Student: The target is a Halomonas phospholipid transport system transporter-binding protein: MTRLLSQPLATLDVEQSTLRVTGDVGMTAAAELAAAGAKWLETGGEKAVGFDFSGVEKASSAVMSVLFEWLRTCKRHHIEVSAITLSAPLERLAALSELDALIHSPALTE

The starting design is an 85-residue minibinder: MKDLENMSEKELDAYLKKIGDAYLDEKGKEFNFTEEKLKKAKKIEAKMRKLMVKEFKEQNVKPDSEEGKFFIGKYLGFLVDRLAN

Modelled complex:
Amino acid sequence: MTRLLSQPLATLDVEQSTLRVTGDVGMTAAAELAAAGAKWLETGGEKAVGFDFSGVEKASSAVMSVLFEWLRTCKRHHIEVSAITLSAPLERLAALSELDALIHSPALTE
Amino acid sequence: MKDLENMSEKELDAYLKKIGDAYLDEKGKEFNFTEEKLKKAKKIEAKMRKLMVKEFKEQNVKPDSEEGKFFIGKYLGFLVDRLAN
Repeated sequence: MTRLLSQPLATLDVEQSTLRVTGDVGMTAAAELAAAGAKWLETGGEKAVGFDFSGVEKASSAVMSVLFEWLRTCKRHHIEVSAITLSAPLERLAALSELDALIHSPALTE
Repeated sequence: MKDLENMSEKELDAYLKKIGDAYLDEKGKEFNFTEEKLKKAKKIEAKMRKLMVKEFKEQNVKPDSEEGKFFIGKYLGFLVDRLAN
């Protein structure tokens, strides 16, 4: 496990090919977390990655935007997204916003 | 220009809607979205925008700040990327 970023209330770690976010991700922390994960995706040479947000208990658009930036980065760099794990509050937010199909669609594997 | 720090939720919603609509119209033309796809894109934008309005107010995030612009841009870009295929 490699720690990419540590904020007062949230952390970003890499375990094998999975980016894991833990904690309470506020608006300022989200931008930095997104950038750190995107840099790892762009430079890491991985052909397939996972995203694990199960450690994020507070659902927010900030957290969703971090996931969005990483999904866009994967598309730009032809990285397959093998798994996306969201906490229950984040899954509920995605479903209520009609984003769950866009997040989990087969197009995200490119 | 309106003082973005003191915008009501209604004013912030209108501000963000103007940005989102303009972006989706521009990208819809660029990627030749059907009328139905553009309508779906705007429906999804509206749902996420309502959440962003509450969060921007709760966390005192200005939409023209670096943080605000990040969230607006990444959300809209993702939506278009998924729909444009």

How does it sit on the target?

Tutor: The structures and binding effects we discuss are model predictions, not experimental findings. The binder's second helix runs from target Glu98 and Leu99 past Ser61 to Met27. Its third helix lays aromatic side chains across a surface that includes target Ala31, Phe68 and Leu102. Both helices form salt bridges with the target.

Student: Would the binder's Leu51Val variant bind more weakly than the start, or more strongly?

Tutor: Probably neither; the prediction is roughly equal. In the second helix, the shorter valine keeps touching target Leu93 but loses Ser60 and Ser61, so those serine contacts seem dispensable here.

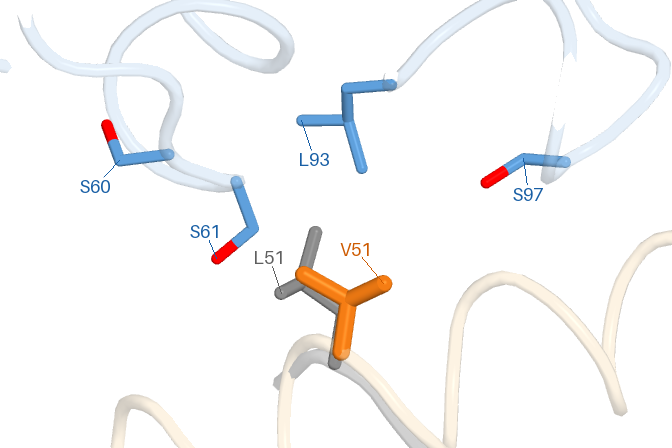
Leu51Val beside target Ser60, Ser61, Leu93 and Ser97, with the old side chain gray, the new one orange and target residues blue. Dashes in these pictures mark polar contacts in a single prediction; the description keeps to bonds found in a majority of the models.

Student: Which direction does affinity move with Lys47Arg?

Tutor: It is predicted to stay put. Arginine preserves this second-helix position's contact with target Ser97 and salt bridge to Glu98. An added hydrogen bond to the backbone of target Leu96 brings no evident benefit.

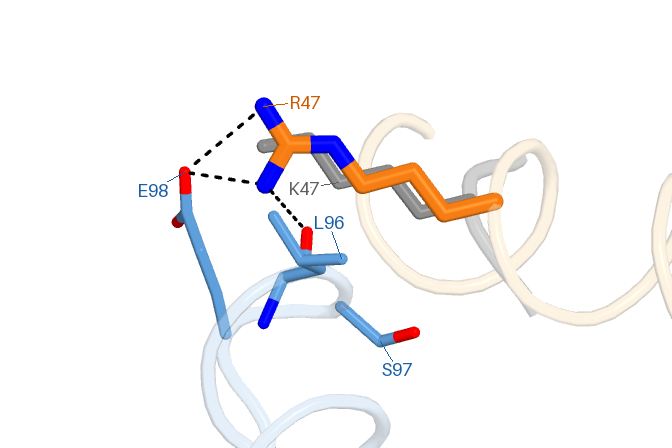
Lys47Arg with target Leu96, Ser97 and Glu98.

Student: Would Glu55Pro with Leu83Phe bind less well than the start?

Tutor: Yes, predicted binding is weaker. Binder Glu55 hydrogen-bonds to target Ser61, while binder Leu83 only grazes target Leu102. The variant cannot be placed reliably. Proline could remove that bonding and distort the second helix, but the mutations aren't separated.

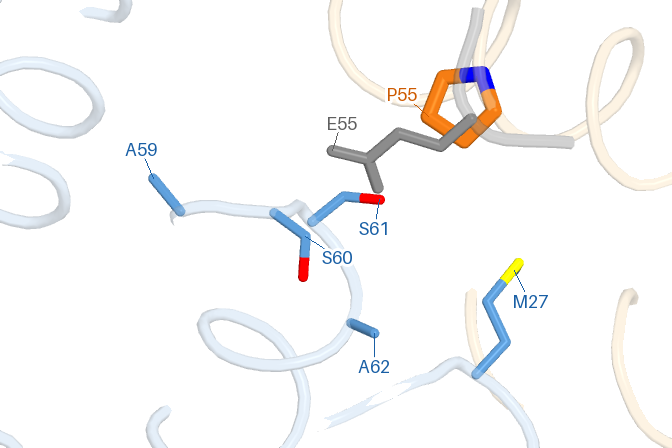
Glu55Pro near target Met27, Ser60, Ser61 and Ala62.

Student: I'm deciding whether to order Gln59Arg with Phe78Ile. Does it bind better or worse?

Tutor: Worse; computed binding drops, and the binder's placement becomes uncertain. Binder Gln59 hydrogen-bonds to the backbone of target Met27. Phe78, in the binder's third helix, rests against target Phe68, Leu71, Arg72, Leu102 and Ile103. Isoleucine may cover that largely hydrophobic patch poorly, though either mutation could be responsible.

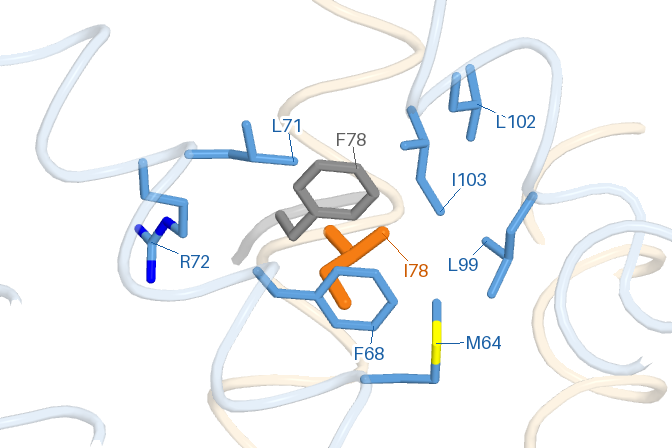
Phe78Ile, laid onto the earlier design's pose, among target Phe68, Leu71, Arg72, Leu102 and Ile103.

Student: Is Lys47Gln with Leu51Val worse at binding than the start?

Tutor: No, it is modelled as equivalent. Glutamine replaces the salt bridge to target Glu98 with a hydrogen bond, and valine again keeps target Leu93. Binder position 47 apparently needs no positive charge.

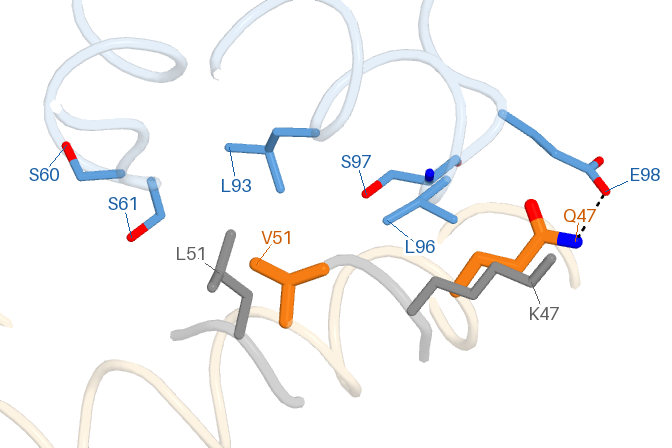
Lys47Gln and Leu51Val with target Ser61, Leu93, Ser97 and Glu98.

Student: Would Met52His with Gly77Tyr bind more weakly or more strongly?

Tutor: Roughly equally, by prediction. Binder residue 52 only brushes target Ser61 either way. Tyrosine reaches target Arg72, but binder Phe78 loses that contact, and binder Asp81 switches its salt bridge from target Arg72 to Lys75. Gains and losses may cancel.

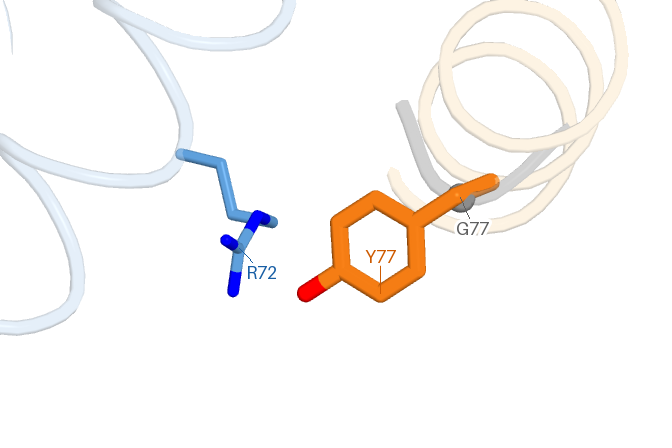
Gly77Tyr beside target Arg72.

Student: Which way does affinity move with Lys47Phe?

Tutor: Upward in the predictions, making this the best design so far. The ring gives up the salt bridge to target Glu98, keeps Ser97 and reaches Leu93 and Leu96. Covering these leucines plausibly pays more than the polar bonds of lysine, arginine or glutamine. Phe47 is carried forward.

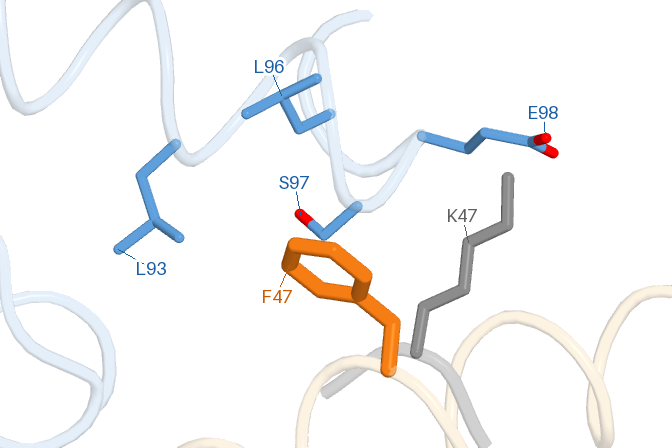
Lys47Phe with target Leu93, Leu96, Ser97 and Glu98.

Student: Would Tyr75Ser with Phe78Val bind less well than that design?

Tutor: Yes, it is expected to bind far less well. Both original rings lie against target Phe68. No reliable arrangement emerges for the variant, but shrinking both probably strips away much of the third helix's hydrophobic contact.

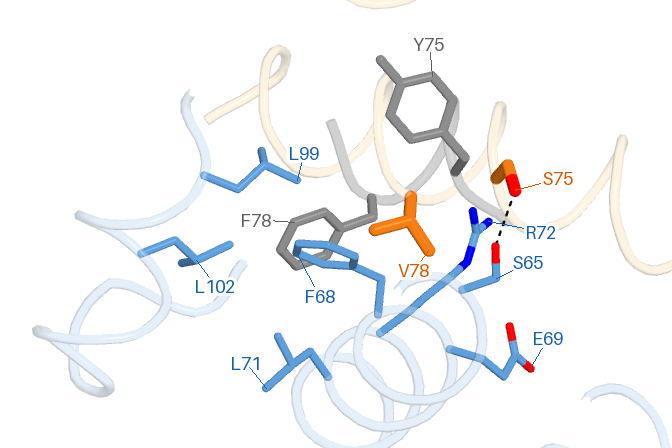
Tyr75Ser and Phe78Val near target Phe68, Leu71 and Arg72.

Student: Suppose I order Asn85Asp. Is binding better or worse?

Tutor: Neither; it is predicted to be about the same. The binder's terminal residue trades a backbone hydrogen bond with target Thr109 for a salt bridge with target Lys75. At a potentially mobile chain end, that may matter little.

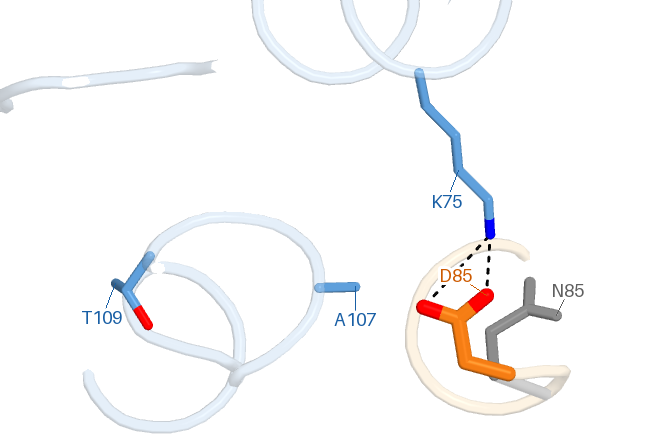
Asn85Asp with target Lys75, Ala107 and Thr109.

Student: Is Ile44Tyr with Phe78Ser worse than the best design so far?

Tutor: Yes, modelled binding is far worse. Ile44, in the binder's second helix, contacts target Glu98 and Leu99. Tyrosine might crowd that spot, while serine could leave the patch around target Phe68 uncovered. With both changed and no trustworthy pose, the blame can't be divided.

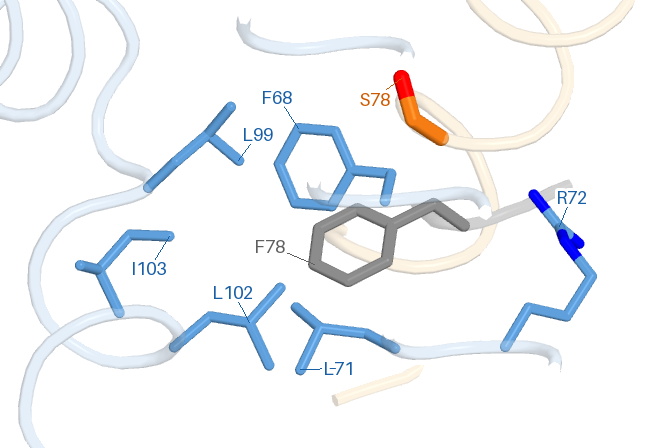
Phe78Ser among target Phe68, Leu71, Arg72 and Ile103.

Student: Would Asn85His make binding weaker or stronger?

Tutor: Probably neither, according to the model. Histidine touches and hydrogen-bonds to target Lys75, replacing the bond to target Thr109. The binder's end again appears tolerant.

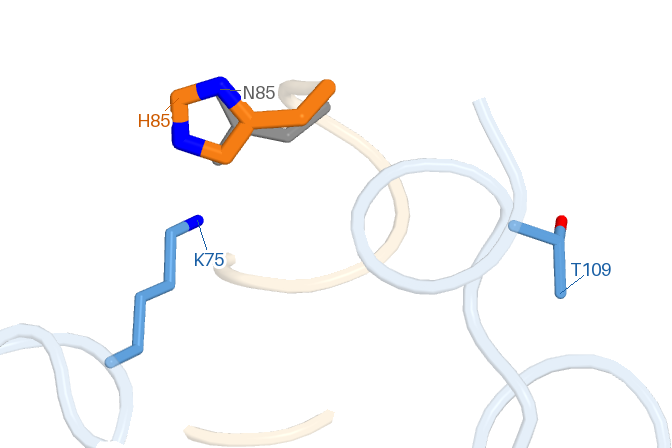
Asn85His with target Lys75 and Thr109.

Student: Where does affinity go with Gln59Glu?

Tutor: Nowhere; computed affinity holds steady. Glutamate keeps the packing and backbone hydrogen bond with target Met27 and adds contact with target Gly26. Its similar shape seems to do the same job despite the charge.

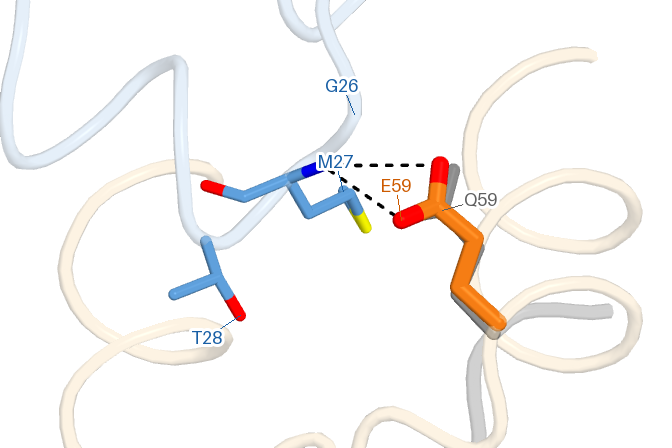
Gln59Glu beside target Gly26, Met27 and Thr28.

Student: Would Met48Trp bind less well than the best design so far?

Tutor: No, it is expected to bind about as well. This second-helix methionine already touches target Ser61, Phe68, Ser97 and Leu99. Tryptophan keeps those and adds target Met64, so extra bulk seems to fit without helping.

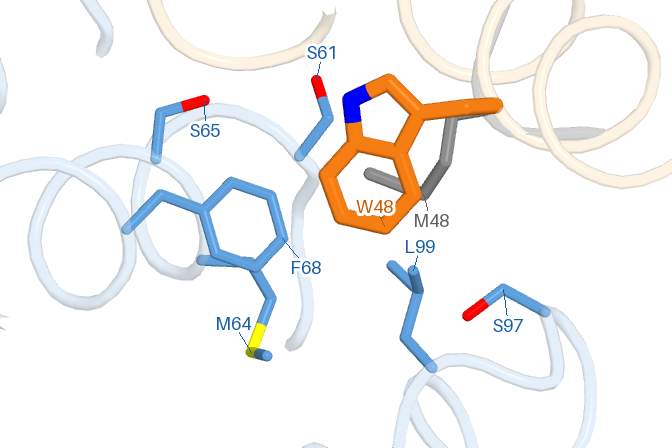
Met48Trp among target Ser61, Met64, Phe68, Ser97 and Leu99.

Student: I'm considering ordering Glu67Gln. Does it bind better or worse?

Tutor: Neither; predicted binding is about the same. Either side chain hydrogen-bonds from the third helix to target Thr28, suggesting the charge is unnecessary. Glutamine also touches target Met27.

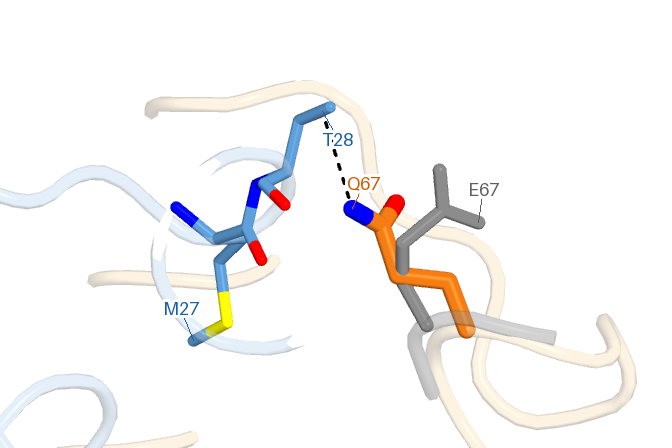
Glu67Gln with target Met27 and Thr28.

Student: Is Phe78Glu worse at binding?

Tutor: Yes, far worse in the predictions, with no dependable placement. The ring's neighbours include target Phe68, Leu71 and Ile103, and burying a carboxylate there would probably be costly, even near target Arg72. This variant isolates binder position 78, supporting the suspicion that it contributes to the earlier paired losses.

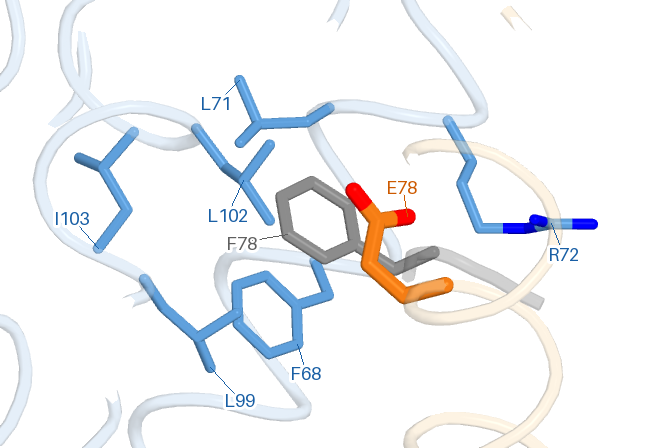
Phe78Glu among target Phe68, Leu71, Arg72 and Ile103.

Student: Would Lys74Ala bind more weakly or more strongly?

Tutor: Far more strongly, the model predicts, so it joins Phe47 in the best design so far. This third-helix lysine forms a salt bridge with target Glu69 but sits near the positive target Arg72. Alanine makes only glancing contact, while binder Phe70 gains target Ser65 and Glu69, and binder Phe47 loses target Leu93. Relief of repulsion or crowding may outweigh the lost salt bridge.

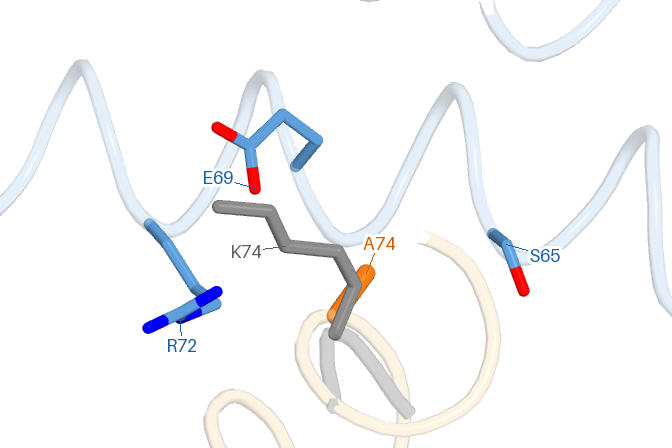
Lys74Ala with target Ser65, Glu69 and Arg72.

Student: Which direction does affinity move with Lys43Arg and Tyr75Leu together?

Tutor: Sharply upward, by prediction, and both are carried forward. In the second helix, arginine keeps the salt bridge to target Glu98 and adds packing against it. Leucine, like tyrosine, meets target Phe68. Binder Met48 now reaches target Met64, binder Ala74 settles against target Ser65, and binder Arg82 hydrogen-bonds to the backbone of target Ser105. The helices may seat more snugly, but neither mutation can take the credit alone.

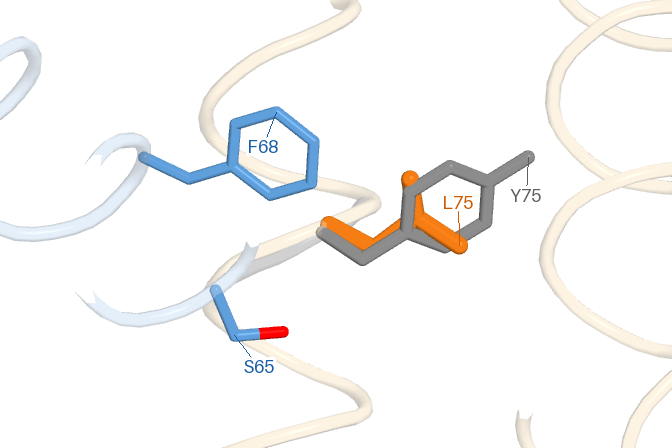
Tyr75Leu beside target Ser65 and Phe68.

Student: Would Glu55Thr bind less well than that design?

Tutor: Yes, modelled binding is far weaker. Glutamate hydrogen-bonds to the side chain of target Ser61 and the backbone of Ser61 and Ala62. Threonine retains only contact with target Met27 and is probably too short to reach those partners.

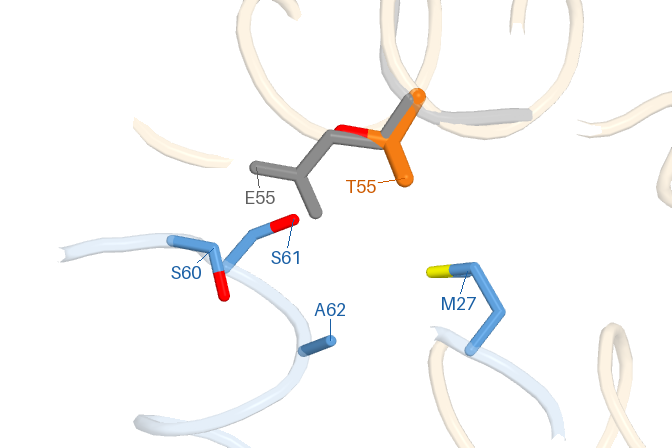
Glu55Thr with target Met27, Ser60, Ser61 and Ala62.

Student: If I order Ile44Glu, should I expect better or worse binding?

Tutor: Worse; predicted binding drops steeply. Glutamate still touches target Leu99 but loses Glu98, and binder Phe78 loses target Ile103. A negative charge between a leucine and another glutamate is plausibly both poorly solvated and repelled.

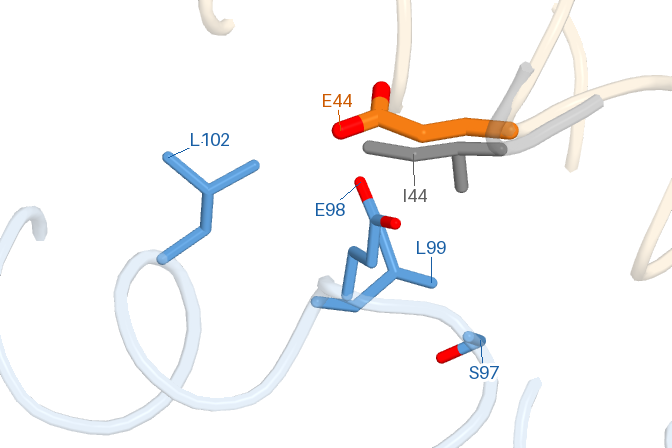
Ile44Glu near target Ser97, Glu98, Leu99 and Leu102.

Student: Which design is best overall?

Tutor: The one combining Lys43Arg, Lys47Phe, Lys74Ala and Tyr75Leu. Its interface is confidently modelled, and it is predicted to bind far better than the start: MKDLENMSEKELDAYLKKIGDAYLDEKGKEFNFTEEKLKKAKRIEAFMRKLMVKEFKEQNVKPDSEEGKFFIGALLGFLVDRLAN

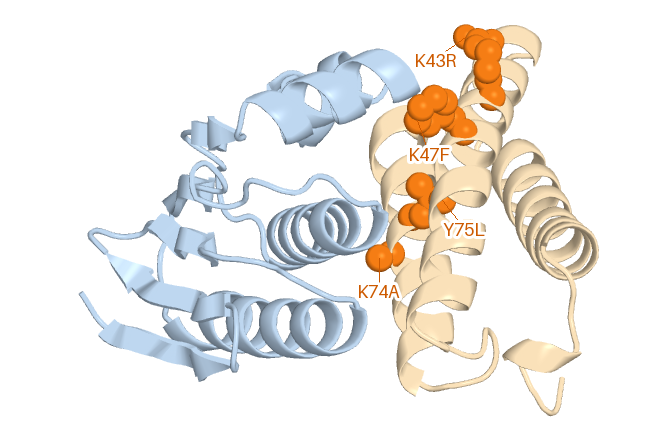
The final complex, with the target pale blue, the binder pale orange and side chains that differ from the start as orange spheres.

Student: What does this target want from a binder?

Tutor: The predictions favor a hydrophobic face with a polar anchor. On the binder, that means Phe78 against the patch around target Phe68, nonpolar Ile44 against target Leu99, and Phe47 against target Leu96. Binder Glu55 supplies the anchor at target Ser61 and Ala62. Binder Phe56, Phe70 and Phe71 also line the interface, though no variant tests them.

They also favor a small alanine at binder position 74, and Arg43 with Leu75 as a pair. Binder positions 48, 51, 67 and 85 tolerate the mutations tried, as position 59 does glutamate, without gain.

Avoid negative charge at binder positions 44 and 78, shortening Glu55, lysine at position 74 beside target Arg72, and probably any smaller replacement for Phe78. A salt bridge alone is no reason to keep a residue: at binder positions 47 and 74, the predictions prefer a nonpolar side chain that fits.